# Mutating a minibinder against SH2 domain-containing protein 1A

The target was SH2 domain-containing protein 1A.

Target sequence: MEKVSVYHGNISREMGEKLLSDAGKDGSYLLRDSETMPGMYCLCVLHKNLVYTYRVHQTSTGSWTAEAAPGVTRRLFRKVQNLISAYEKPNQGIATHLQHPVERTVTKIV

Starting binder sequence: MSEEERREIERAIEAHAGELQDALNPLLFFMRRELEATGSPRERARIVRRYRRAAREEAEEYLQSLEEALAEIVRAHQ

The two are predicted to dock like this:
Amino acid sequence: MEKVSVYHGNISREMGEKLLSDAGKDGSYLLRDSETMPGMYCLCVLHKNLVYTYRVHQTSTGSWTAEAAPGVTRRLFRKVQNLISAYEKPNQGIATHLQHPVERTVTKIV
Amino acid sequence: MSEEERREIERAIEAHAGELQDALNPLLFFMRRELEATGSPRERARIVRRYRRAAREEAEEYLQSLEEALAEIVRAHQ
């Protein structure tokens, strides 16, 4: 997770929404921790000015998966980066495909 | 109850309500799209039942998580 540039760690739900709103582009996305479920992550995607959040976790076998629509088989990925790459393609079962990464940045000293 | 306990309870409720909303929004988005894609009343009824079941399961998961969080808060302030 620390090597994933869009992973913002333990930011609040409200901060995640602010970061996406500030980016403002449809398909802007980030990952953050769940505030309520230990070991759960939130893939947050901006679409038509709403934030859609998909839970992501690592299975007991070490694969990564995202929650899917009812009746859709969950996909398993070896690394979270593979999961992100898969959802960058259109029509993969989320509100819109991942288009604009909102990356965690290190600000240089002013 | 103490002011600290009250604030922790309120924060837990707010966090769980927000994350339940986050779990429900994708379900409603996809339900709407599936309903728009079918012309059959029977198929629409089946879609609604499937999404109702999914939404109920989400609500139960978050309520159980909230119950556990609140129990821990109450125990910590005894």

All structures and outcomes here were computed, with no laboratory measurement behind them.

## Design 1: E19->Q

E19, in the binder's first helix, formed a salt bridge with target R32 and hydrogen bonds to the target's S34–T36 loop. The E19->Q variant was predicted to bind worse than the starting design, which remained the current lead.

Of those partners, Q19 kept only T36, and the binder's second helix lost touch with target M37. Glutamine matches glutamate in size but is neutral, so the charge probably mattered.

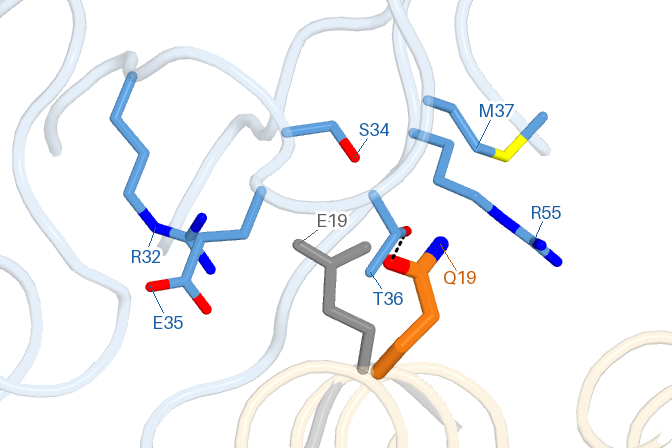
E19->Q beside target R32, S34, E35 and T36, with the old side chain gray, the new one orange and target residues blue. Throughout, dashed lines are the polar contacts of just the one model drawn; the text goes by what most predictions agree on, which may be fewer bonds.

## Design 2: Q21->E/N25->R/S65->K

In the first helix, Q21 grazed target R13, and N25 grazed target V51 and Y52. S65, in the second, only just reached target T36 and M37. The combination was a predicted gain for binding and became the current lead.

E21 formed a salt bridge with R13. R25 lay against target L50 and Y52 and hydrogen-bonded to the V51 backbone, while K65 rested on M37. Binder Y62 also gained a hydrogen bond to target R55 as binder E61 lost its salt bridge there. Firming up marginal contacts plausibly helped, though no mutation could be credited individually.

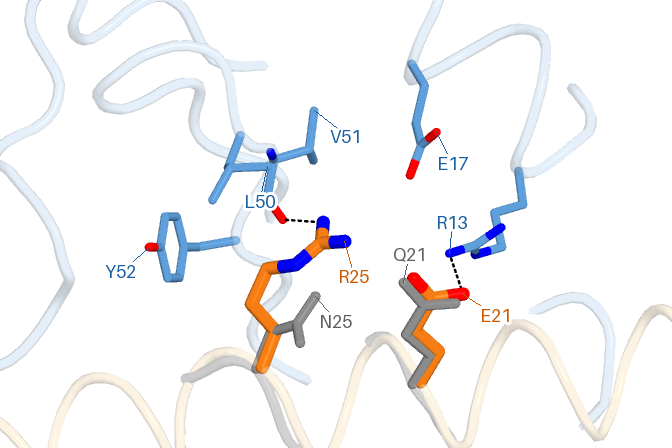
N25->R and Q21->E with target R13, L50, V51 and Y52.

## Design 3: E19->D/D22->F/F29->L

Along the first helix, E19 held the target's S34–T36 loop, D22 paired with target R13 and R32, and F29 leaned on target Y52 and A95. These mutations appeared highly detrimental to predicted binding and were dropped.

The binder could not be placed reliably, so its new contacts were unknown. Shortening one acid, removing another and shrinking an aromatic side chain could each have contributed.

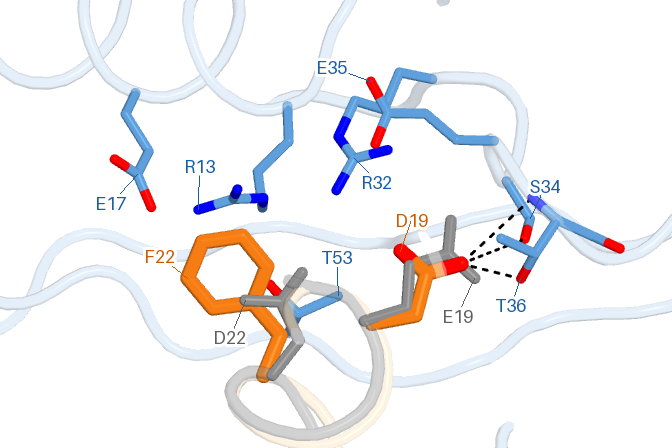
E19->D and D22->F with target R13, R32, S34, T36 and T53.

## Design 4: F29->Y

The ring of binder F29 sat against target Y52 and A95. The F29->Y variant was predicted to bind about as well as the current lead and was not adopted.

Y29 kept both contacts and added a hydrogen bond to the A95 backbone. That bond may have merely repaid the cost of taking the hydroxyl away from water.

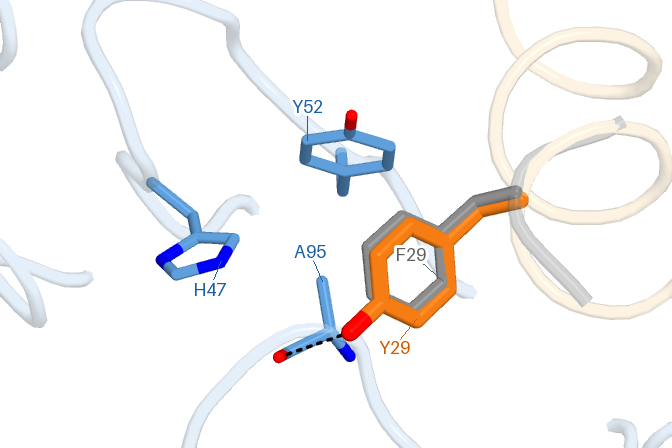
F29->Y with target H47, Y52 and A95.

## Design 5: R50->F

R50, in the binder's second helix, touched P70 in a target loop. R50->F was a large predicted loss for binding, and the arginine stayed.

No dependable binding arrangement emerged. The modest original contact did not explain so large an effect, although a rigid ring might have disturbed how the binder's helices fitted together.

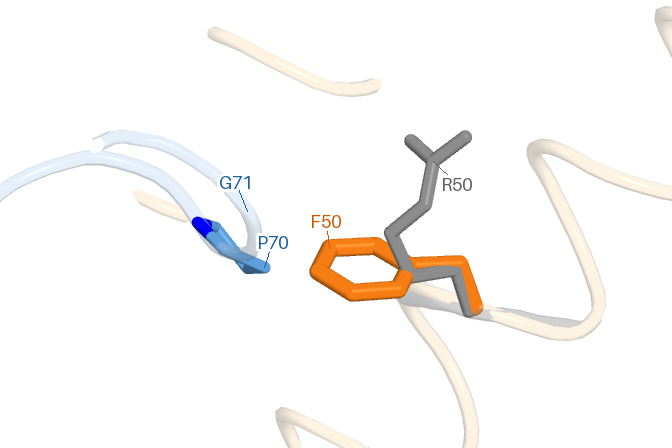
R50->F, laid onto the earlier design's pose, near target P70 and G71.

## Design 6: L27->Y

Binder L27 met the same target P70 from the first helix. In the prediction, L27->Y appeared strongly detrimental to binding, so leucine was retained.

Y27 still touched P70, and binder R25 now lay near the like-charged target R13. The larger ring may have nudged the binder out of position, but the contacts offered little firm explanation.

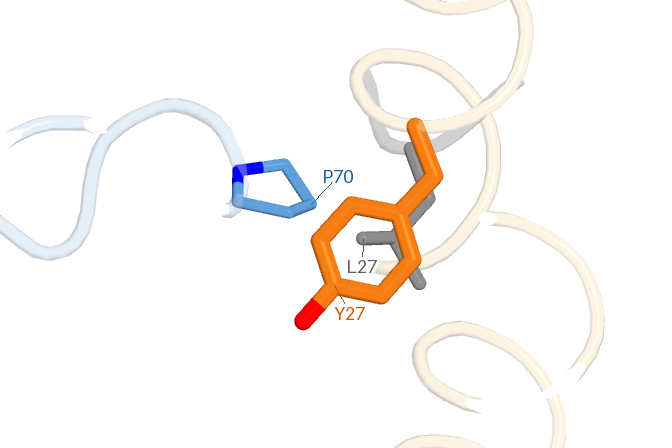
L27->Y beside target P70.

## Design 7: E19->Q/A23->K/P26->Y

Binder E19 hydrogen-bonded to the target's S34–T36 loop, A23 skimmed target R55, and P26 rested on target Y54. This variant was predicted to bind far worse and was discarded.

Q19 touched T36 without hydrogen bonding, and Y26 kept the Y54 contact. K23 formed a salt bridge with target E67 but also brought positive charge close to R55. E19->Q had already been unfavorable alone; the other mutations may have deepened the loss, and the new salt bridge did not rescue it.

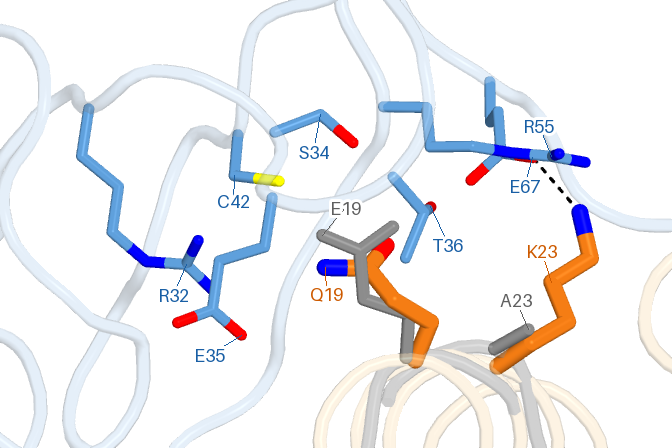
E19->Q and A23->K with target S34, T36, R55 and E67.

## Design 8: E19->I/R25->Q/K65->G

Binder E19 engaged the target's S34–T36 loop, R25 lay along the target's L50–Y52 strand, and K65 touched target M37. Together the mutations were a major loss for computed binding, and none was kept.

The binder's position became uncertain. Isoleucine has no side-chain hydrogen-bonding group, glutamine is shorter than arginine, and glycine tends to destabilize helices, so any of them could have been responsible.

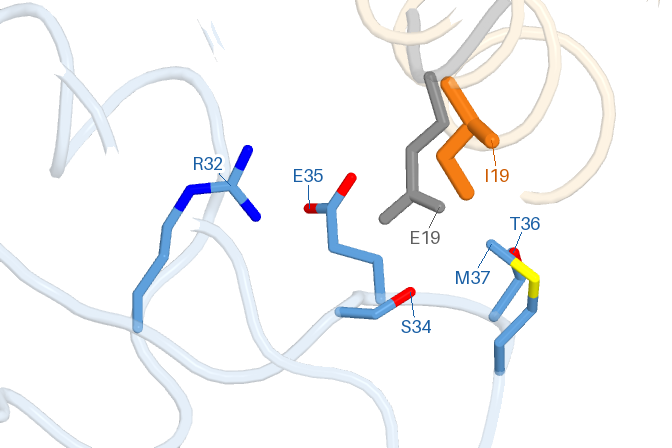
E19->I with target R32, S34, E35 and T36.

## Design 9: Y51->W

Y51, in the binder's second helix, was another neighbor of target P70. Y51->W appeared detrimental to modelled binding, leaving the current lead unchanged.

W51 touched P70 and found no new partner. As at position 27, extra bulk may have fitted poorly around this proline, though the contacts alone did not show why.

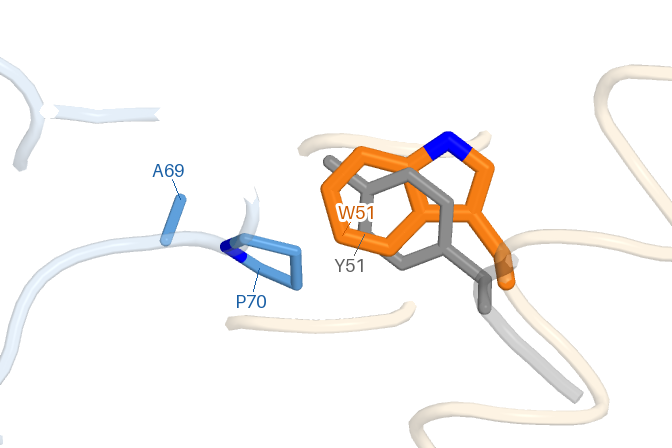
Y51->W with target A69 and P70.

## Design 10: E21->I/D22->L/F30->L

Binder E21 and D22 both paired with target R13, and D22 also with target R32. F30, farther along the first helix, touched target A69 and G93. The variant was expected to bind worse and was set aside.

I21 made no lasting contact, L22 touched R13 and target T53 without salt bridges, and L30 reached only A69. The backbone hydrogen bond from binder G18 to R13 also disappeared. Binder E19 and E61 picked up salt bridges to target R32 and R55, respectively, but these apparently could not offset the lost acids and smaller hydrophobic contact.

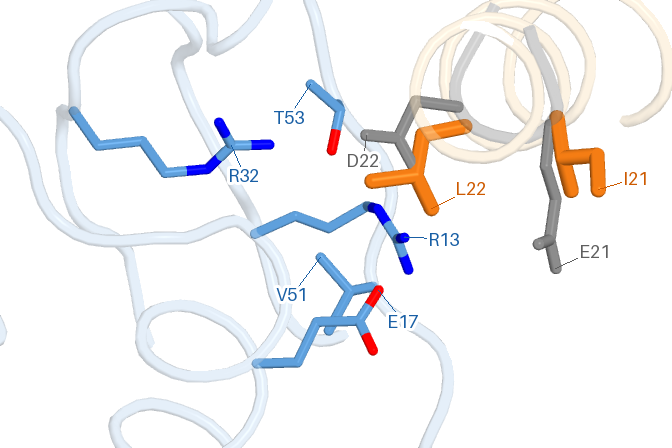
D22->L and E21->I with target R13, E17, R32 and T53.

## Design 11: A15->Q/G18->N/R33->V

Binder A15 brushed target E35 and T36, the backbone of G18 hydrogen-bonded to target R13, and R33 lightly touched target I94. The set was predicted to be binding-neutral and was not carried forward.

Q15 settled against E35, N18 touched R13 in place of the hydrogen bond, and V33 had no consistent partner. Binder E14 also came near the target's own E14. Small gains and losses may have cancelled.

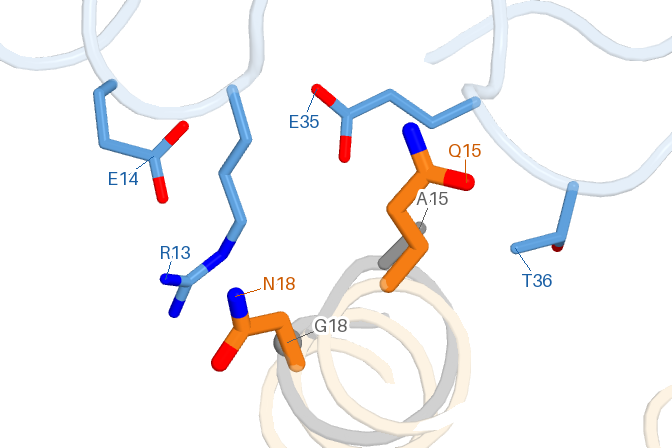
G18->N and A15->Q with target R13, E14, E35 and T36.

## Design 12: E19->D

Binder E19 hydrogen-bonded to target S34 and T36 and to the backbone of target E35. Taken alone, E19->D appeared detrimental to predicted binding, and glutamate stayed.

D19 bonded to T36 but lost the hydrogen bonds to S34 and E35, while remaining near E35's negative charge. Aspartate keeps the charge and is one carbon shorter. Together with E19->Q, this suggested that the site needed both charge and reach.

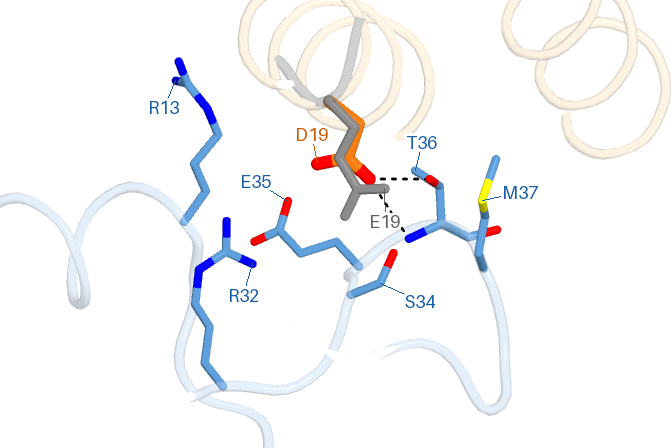
E19->D with target R32, S34, E35 and T36.

## Design 13: F29->W

Binder F29 lay between Y52 on a target strand and A95 in a target loop. The F29->W variant was predicted to bind better and became the current lead.

W29 kept both partners and extended to target G93 and I94. Since tyrosine's hydroxyl had made little difference, the benefit probably came from the broader ring system covering more of the loop.

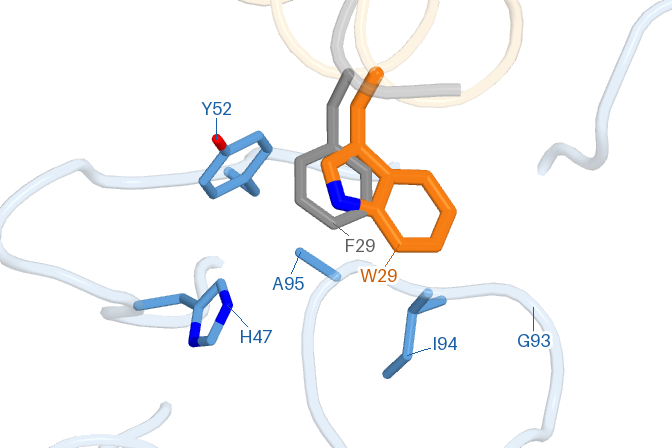
F29->W with target Y52, G93, I94 and A95.

## Design 14: A15->P/E19->Q/E21->A

In the first helix, A15 touched target E35, E19 bonded to the target's S34–T36 loop, and E21 paired with target R13. The combination was a large loss for predicted binding and was rejected.

The modelled complex was too uncertain to read contacts from. The binder had lost two acids, and proline, which lacks a backbone NH, may have distorted the helix just ahead of them.

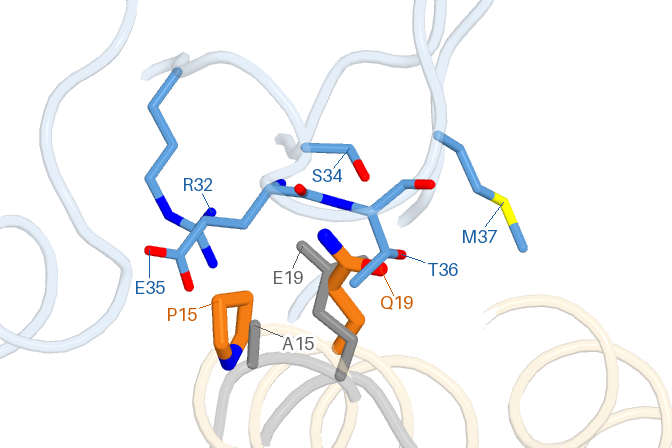
E19->Q and A15->P, laid onto the earlier design's pose, with target R32, S34, E35 and T36.

## Design 15: A54->K/E61->S/Y62->R

In the second helix, A54 grazed target P70, E61 and Y62 touched target M37, and Y62 hydrogen-bonded to target R55. These mutations appeared detrimental to computed binding and were not retained.

K54 reached P70, but S61 had no stable partner, and binder E19 sat less snugly against target S34 and E35. R62 kept the M37 contact while replacing the hydrogen bond with a positive charge near R55. Repulsion was a plausible cause, though it was not tested separately.

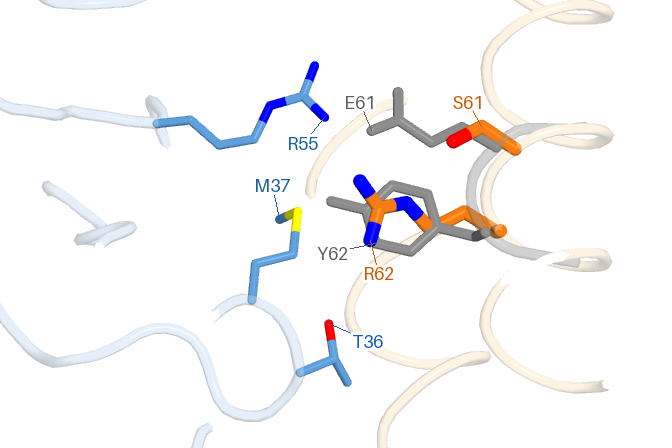
Y62->R and E61->S with target T36, M37 and R55.

## Design 16: F30->W

In the current lead, binder F30 rested on target A68 and A69. The F30->W variant was predicted to bind better and took over as the current lead.

W30 kept those contacts, added target Y54 and E67, and hydrogen-bonded to the backbone of target G93. Tryptophan offers a wide surface and a ring NH, which likely let it span this site more fully than phenylalanine or the leucine of design 10.

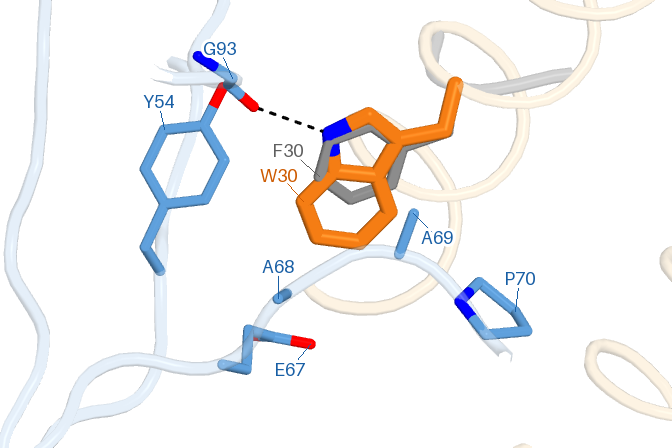
F30->W with target Y54, E67, A68, A69 and G93.

## Design 17: D22->Y

Binder D22 touched target T53 and formed salt bridges with target R13 and R32, despite lying near the acidic target E17. D22->Y was a severe predicted loss for binding, so aspartate remained.

Y22 touched R13, T53 and target V51 and hydrogen-bonded to E17, but its salt bridges were gone. Binder G18 lost its bond to R13, and binder E19 left target S34 for R32. A small acid apparently suited these arginines better than a bulky neutral group, consistent with the combinations carrying phenylalanine or leucine here.

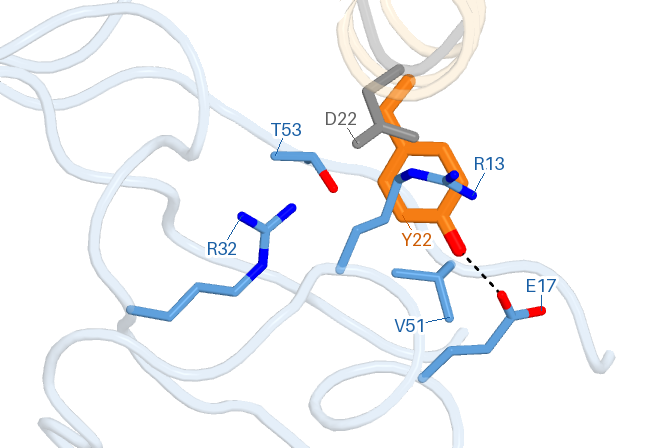
D22->Y with target R13, E17, R32, V51 and T53.

## Design 18: E58->D

E58, in the binder's second helix, formed a salt bridge with target R55 and lay near the like-charged target E67. E58->D appeared inconsequential for predicted binding and was not adopted.

D58 kept the salt bridge, while binder E61 gained a contact with target M37 and binder K65 lost one. Unlike position 19, this position seemed to tolerate either acid, perhaps because R55 is flexible enough to meet both.

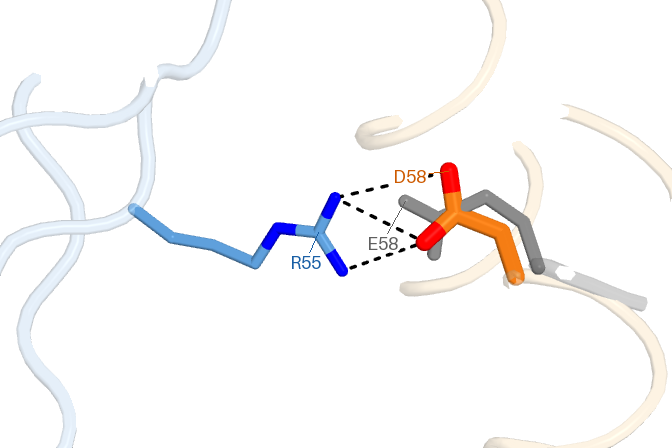
E58->D beside target R55.

## What the predictions favor

The best binder was design 16, carrying Q21->E/N25->R/F29->W/F30->W/S65->K. It was predicted to bind far better than the starting design, with a confidently modelled interface.

Final binder sequence: MSEEERREIERAIEAHAGELEDALRPLLWWMRRELEATGSPRERARIVRRYRRAAREEAEEYLQKLEEALAEIVRAHQ

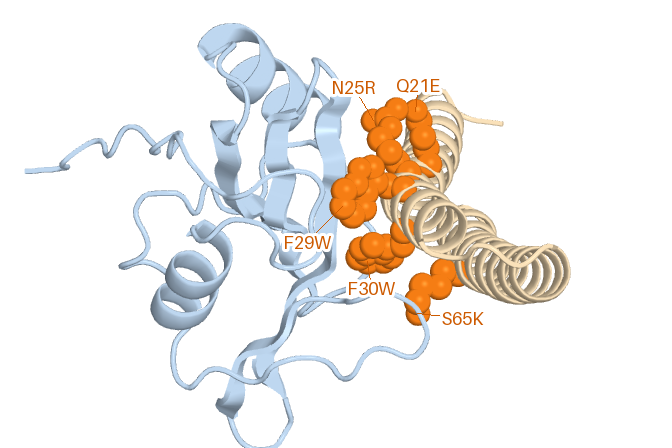
The whole final complex, with the target pale blue, the binder pale orange and side chains that differ from the start as orange spheres.

The predictions favored acids on the binder's first helix. Position 19 needed glutamate's charge and length for the target's S34–T36 loop, and position 22 did best with aspartate facing target R13 and R32. Farther along, tryptophan was preferred at 29, against target Y52, I94 and A95, and at 30, between target Y54, the E67–A69 loop and G93.

Binder E21, R25 and K65 added contacts with target R13, the L50–Y52 strand and M37, respectively, but their benefit was shown only as a group. On the second helix, either acid at 58 paired with target R55, which also hydrogen-bonded to binder Y62.

The predictions argued against neutralizing or shortening binder E19, replacing D22 with bulky neutral residues, and putting new or larger rings at 27, 50 or 51 around target P70. Less certainly, because the evidence came from combinations, they discouraged positive charge beside target R55 and proline at binder position 15. Added bulk was favored where it reached new target surface while leaving the binder's acidic contacts intact.